The target is arsenate reductase from an unclassified member of the Gammaproteobacteria.

Target sequence: MKSIVIYHNPKCSKSRKALEYIKNKNITPKIKLYLEEEITVKEIKNLLKILSIKPIDLIRQHEEEFESYRNKELSDEEIFTLLIKYPKLIERPIIVSDNKAILGRPPEKVLDII

Starting minibinder sequence: SEELRRRLDELIRRLREKFGEEAERYLEEIEPDMYEYLDEENIELAEEAFERYKGNVKKVFRELYDIFQ

Structure prediction before any mutation:
Amino acid sequence: MKSIVIYHNPKCSKSRKALEYIKNKNITPKIKLYLEEEITVKEIKNLLKILSIKPIDLIRQHEEEFESYRNKELSDEEIFTLLIKYPKLIERPIIVSDNKAILGRPPEKVLDII
Amino acid sequence: SEELRRRLDELIRRLREKFGEEAERYLEEIEPDMYEYLDEENIELAEEAFERYKGNVKKVFRELYDIFQ
């Protein structure tokens, strides 16, 4: 039985569609409501590693909380600090299956790892 | 569904009527996803956002962005 975690925002249509795909496969995922639940720098680093993306690519750069940083070159540590301080900046949904992860954008990508 | 699409068509018409050219700039970016990922919950949330914040184009579209993007 696969262990599936979805980092979920219930307000986001793409996040809901990804969850729907998982449930349609008769999988009950662990749902991490990352806007309400604590997320640590260690957790962010692990997600970036298994997503195989750059830290800046996890930031939703259009968000108002990121506006003052858009023209700045940020270190990885500065990015981690921003993501913890402003969880709304975290791109979603993130789907983790054991040692694999993907960003569900478009949400159909979840079908590749579940 | 055809009914959900009609509701979305009407909402987009109201957005354009209320905000004019400002709405067009936001819609250029978001409208395809609004149609592609339309469901009953999305349209309800979108309609509520418009009614709640219809005096503020930025706030309406930030809510729509959160829903569809």

Nothing here was measured in the lab: the structures are predictions, and each effect is judged by calculation alone.

The first design, D33I/Y37M, changes two residues on the binder's second helix. In the starting sequence, our initial reference, D33 forms a salt bridge with target K14, and Y37 packs against target K14 and P107. The pair is predicted to destabilize the complex, and no reliable binding mode emerges. Losing a charge partner and an aromatic ring around the same lysine could explain this, though the two effects cannot be separated.

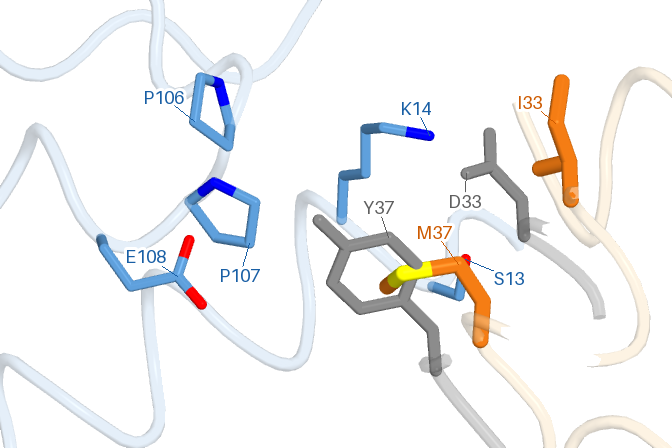
Y37M and D33I near target K14, P107 and E108, with old side chains in gray, new ones in orange and target residues in blue. The close-ups each come from a single predicted structure, whose polar contacts are dashed; the text follows the consensus of the predictions, so the two can differ.

D66A/F68Q moves to the binder's fourth helix. D66 sits near the like-charged target E63 and makes a backbone hydrogen bond to target R92, while F68 makes one to target K14. Predicted binding is reduced, and the binder's placement becomes uncertain. Backbone bonds need no particular side chain, so the cause may be indirect, perhaps a loss of support from the phenylalanine ring.

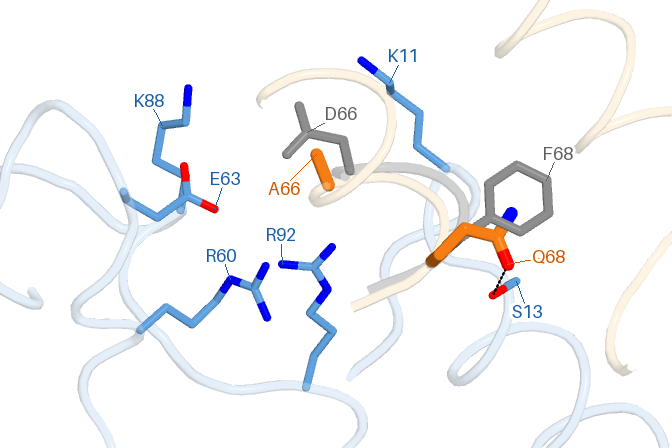
D66A and F68Q, shown with target K11, S13, E63 and R92.

Y37Q/I67G replaces the tyrosine lying against target K14 and P107, along with an isoleucine whose backbone hydrogen-bonds to target S13. The calculation disfavors it and settles on no clear arrangement. Glutamine lacks the ring's flat packing surface, and glycine may loosen the helix that presents the backbone to S13. Either could be responsible.

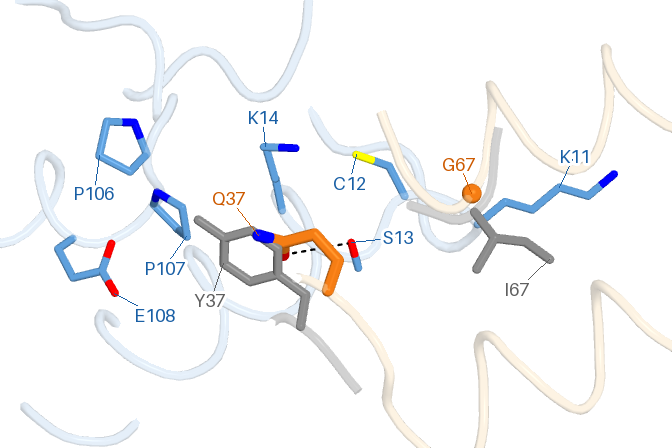
Y37Q and I67G beside target S13, K14 and P107.

R62K swaps one positive residue for another on the fourth helix, where the arginine packs against target E64 and forms a salt bridge with it. Predicted binding is essentially unchanged. The lysine gives up E64 and lies near the like-charged target K88, while binder Y37 picks up packing on target K17. That salt bridge looks dispensable, but with no gain the reference stays as it is.

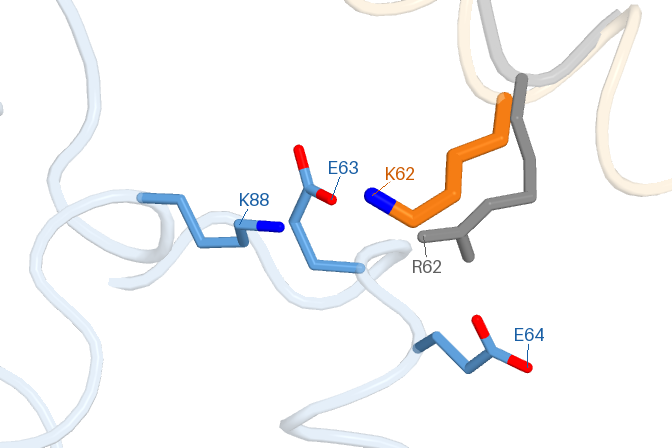
R62K with target E63, E64 and K88.

One turn along, Y65N shrinks a tyrosine that rests on target H62. This mutation is predicted to be neutral and is not kept. The asparagine only grazes target R60, H62 and R92, and binder R62 trades its packing on target E64 for a salt bridge to target E65. A ring at position 65 seems optional in this background.

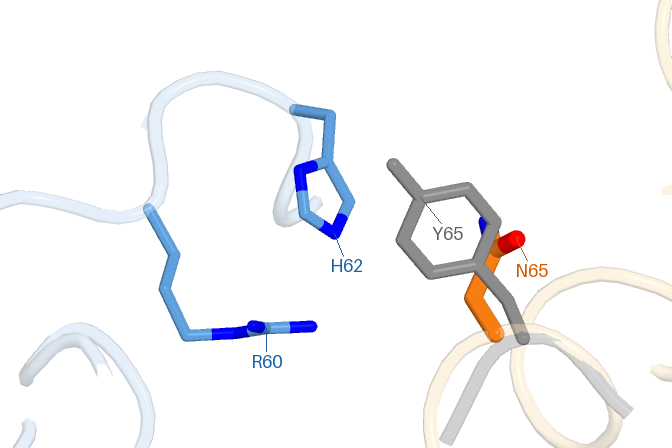
Y65N next to target R60 and H62.

R62K/Y65F/D66T alters three neighbors together: the arginine paired with target E64, the tyrosine on target H62, and the aspartate near target E63 and R92. The calculation shows no real preference, so the starting sequence remains the reference. K62 bridges to target E64 and E65, though still close to K88, and F65 stays on H62. T66 keeps the backbone bond to R92 and packs on target K11. Most of the old roles are still filled, which may be why little changes.

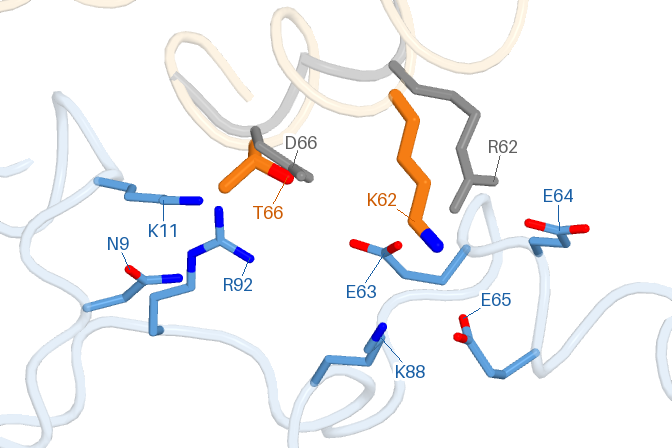
D66T and R62K among target K11, E63, E64, E65, K88 and R92.

Y37H/E63M/F68Y involves the binder's ring on target K14 and P107, its salt bridge from E63 to target K11, and the residue whose backbone bonds to K14. The result is a large predicted loss, with no dependable model of the complex. Methionine cannot pair with a lysine's charge, histidine is smaller and more polar than tyrosine, and position 68 must accommodate a new hydroxyl. Any of these might contribute.

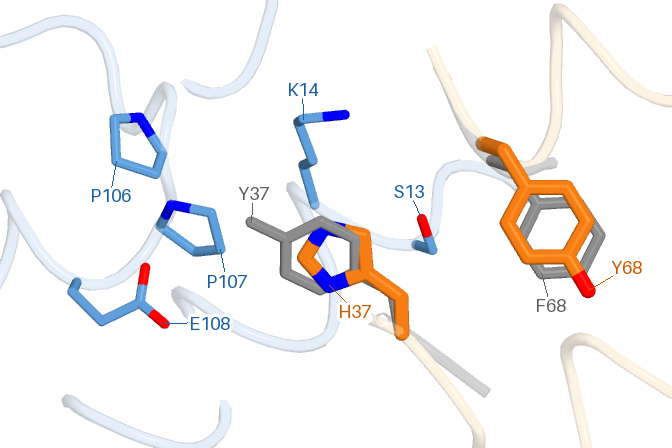
Y37H and F68Y, shown with target S13, K14 and P107.

D39S lies in the loop between the binder's second and third helices, where the aspartate forms a salt bridge with target R16. Predicted binding is improved, and this design becomes the reference. The serine itself holds no persistent contact. Elsewhere, binder R62 gains a salt bridge to target E65, and binder E36 no longer sits close to the like-charged target E108. A small shift of the whole binder may be involved, since the local contacts do not explain the gain.

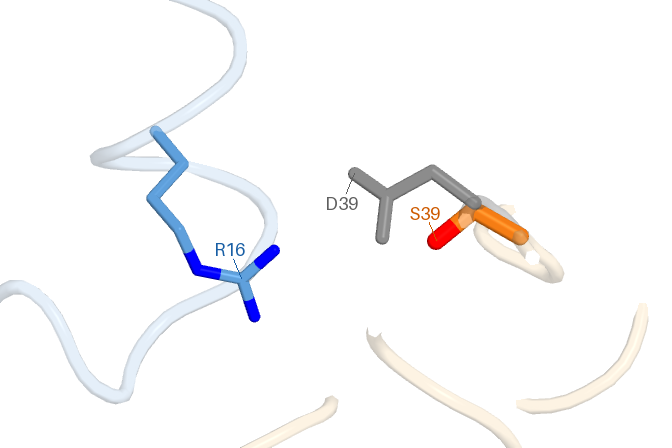
D39S beside target R16.

On that background comes E41L/N42A/Y65F. In the third helix, E41 packs on target R16 and pairs with its charge, and N42 hydrogen-bonds to the same arginine. Y65 by now only brushes target R60 and R92. The combination is predicted to stabilize the complex, and all three mutations enter the reference.

L41 keeps the packing on R16, A42 makes only glancing contact with target S13 and R16, and F65 settles on target H62. Binder S39 now hydrogen-bonds to R16, and Y37 adds a backbone bond to S13, although salt bridges to target E65 and K88 go and the E36 approach to target E108 returns. Arginine has a hydrocarbon stem that leucine can cover, and a small residue at 42 may let the binder sit closer, but no single mutation can be credited.

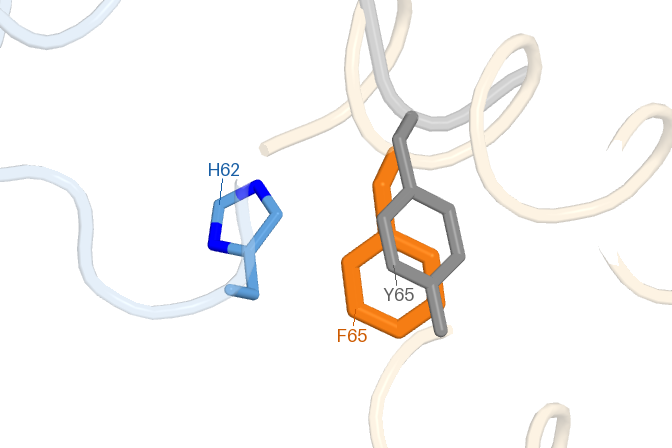
Y65F next to target H62.

S39D/I67P restores aspartate where serine hydrogen-bonds to target R16, and puts proline in place of the isoleucine that now packs on target K11 as well as bonding to S13. It is predicted to be deleterious and is set aside. D39 regains its salt bridge, and P67 keeps the backbone bonds to S13. Around K11, however, the packing from binder positions 66 and 67 and the salt bridges from E63 and D66 disappear, with only binder L45 moving in. Proline may distort the end of the helix, though it is not tested alone.

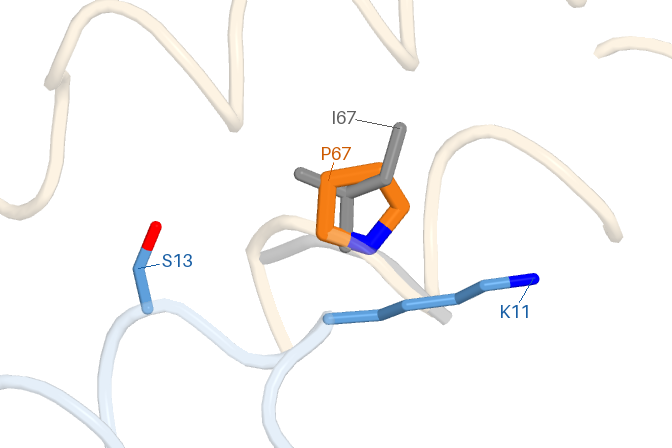
I67P with target K11 and S13.

Y37I/L41Y/A42W redistributes bulk. In the reference, Y37 contacts target S13, K14 and P107, L41 lies on target R16, and A42 is just within reach of S13 and R16. The calculation strongly disfavors this design and cannot place the binder with confidence. Two large rings may crowd the target helix carrying S13 and R16, while isoleucine may be a poor stand-in for the flat ring at 37.

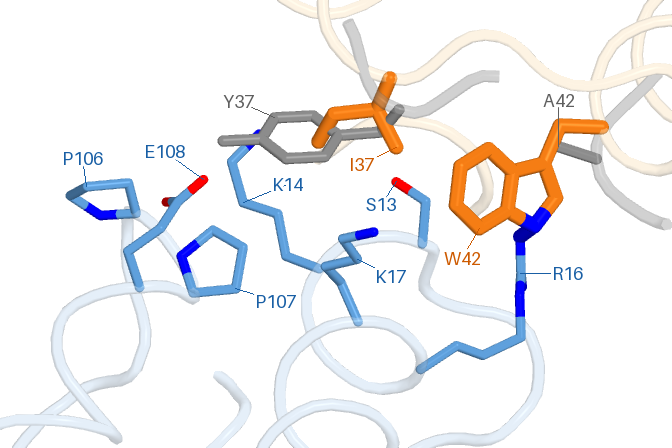
Y37I and A42W near target S13, K14, R16 and P107.

S39D/D66T again replaces the serine bonded to target R16, this time together with D66. That aspartate currently packs on target K11, forms salt bridges with K11 and R92, and makes a backbone bond to R92, but it also lies near target E63. There is a large predicted gain, making this the new reference.

D39 pairs with R16, and T66 retains just the backbone bond to R92. Binder L45 packs on K11 as I67 lets go of it, and binder Q69 adds a backbone bond to R92. Threonine may relieve repulsion from target E63, and aspartate may suit R16 better now that binder E41 no longer places a second negative charge nearby. Both mutations appeared earlier in designs that gained nothing, so the benefit seems to depend on context.

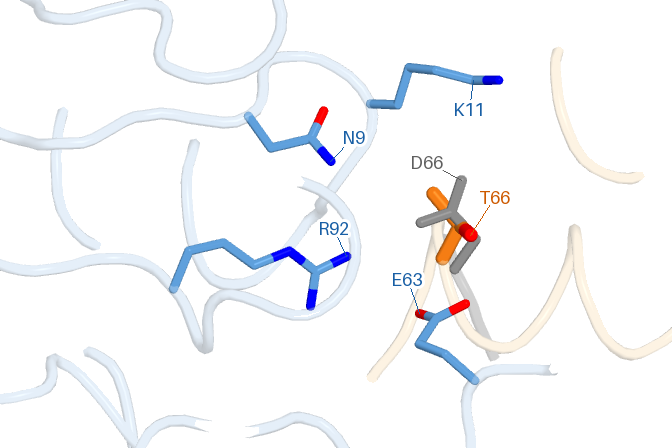
D66T among target N9, K11, E63 and R92.

Y37F removes only the hydroxyl from the residue that packs on target K14 and P107 and makes a backbone bond to S13. The predicted effect is neutral, and the reference keeps its tyrosine. Phenylalanine reproduces all of these contacts, suggesting that the ring does the packing and the hydroxyl adds little.

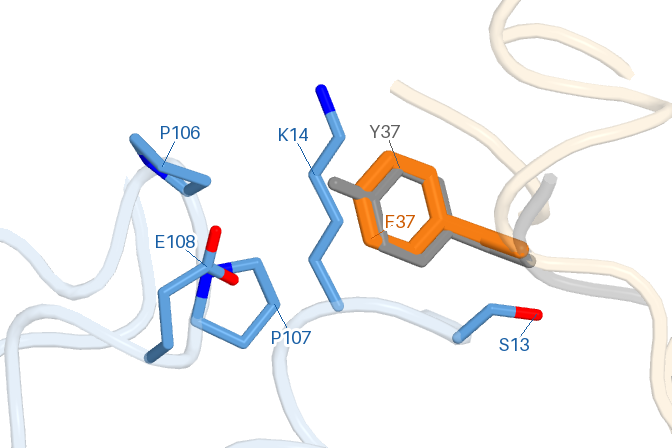
Y37F against target S13, K14 and P107.

A42W/E63D/F68Y enlarges the alanine near target S13 and R16, shortens the glutamate paired with target K11, and adds a hydroxyl to F68, which now only skims target S13 and K14. Predicted binding is sharply reduced, and no convincing complex forms. A42W and F68Y have each appeared in another large loss, which hints at limited room at those sites. The shorter aspartate might also fail to reach K11.

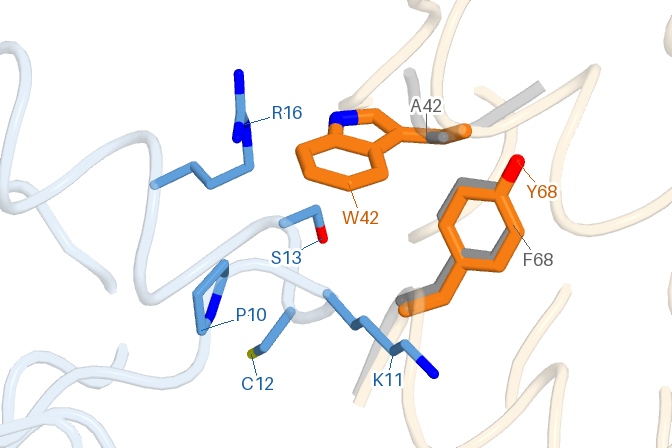
A42W and F68Y, shown with target K11, C12, S13 and R16.

I67V trims a methyl group from the residue whose backbone bonds to target S13. Predicted binding stays about the same, and the reference is retained. Valine makes the same hydrogen bonds, as expected if this position works mainly through its main chain and the side chain only needs to leave the helix undisturbed.

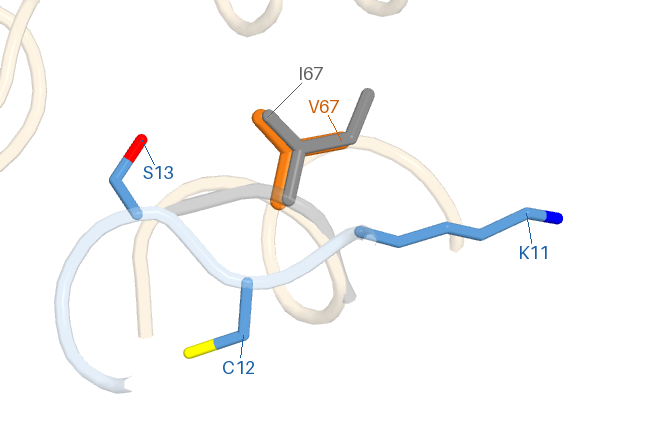
I67V beside target K11, C12 and S13.

A42N/L45E/T66D puts polar or charged groups in place of the alanine near target S13 and R16, the leucine on target K11, and the threonine with its backbone bond to target R92. It is predicted to destabilize the complex severely, leaving the binder without a well-defined position. N42 and D66 were both present in earlier well-defined complexes, so suspicion falls on L45E, which removes a hydrophobic partner for the stem of K11. Undoing parts of two earlier gains could also contribute.

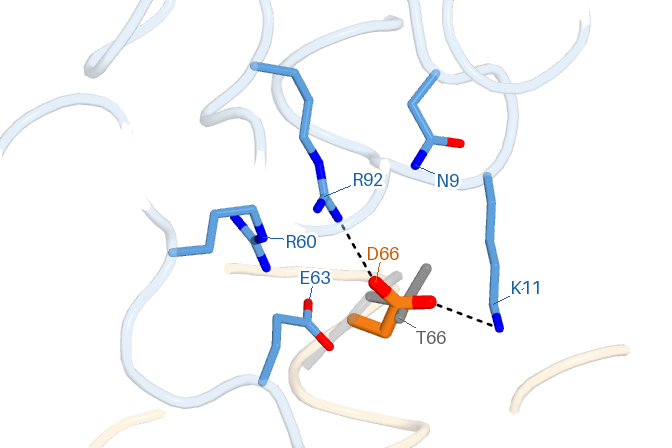
T66D with target K11, R60, E63 and R92.

The best design overall is therefore the reference produced by S39D/D66T. With position 39 back to aspartate, it differs from the start by E41L/N42A/Y65F/D66T, and it shows a large predicted gain in binding with a confidently modelled interface.

Final sequence: SEELRRRLDELIRRLREKFGEEAERYLEEIEPDMYEYLDELAIELAEEAFERYKGNVKKVFRELFTIFQ

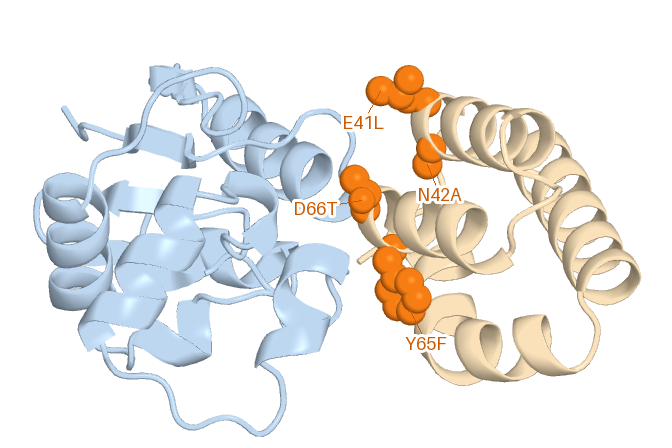
The final complex, with the target in pale blue, the binder in pale orange and the side chains that differ from the start as orange spheres.

For this target, the predictions favor a binder that meets K11, K14 and R16 with both a negative charge and a nonpolar surface. Binder E63 and L45 do this for K11, D33 and Y37 for K14, and D39 and L41 for R16. Position 37 also covers target P107 and accepts tyrosine or phenylalanine, whereas every design with another residue there loses, always in company with other mutations.

The binder's C-terminal end contributes mainly backbone hydrogen bonds, from position 67 to target S13 and from T66 and Q69 to target R92, with Q69 also reaching target R60 and R105. Isoleucine or valine serves at 67, and an uncharged threonine at 66 is favored alongside D39. Positions 62 and 65 are more forgiving, and a small residue appears to suit 42. The changes to avoid, with the caution that they were only seen in combinations, are tryptophan at 42, a charge at 45, glycine or proline at 67, replacing F68, and disturbing the acidic residues at 33 and 63.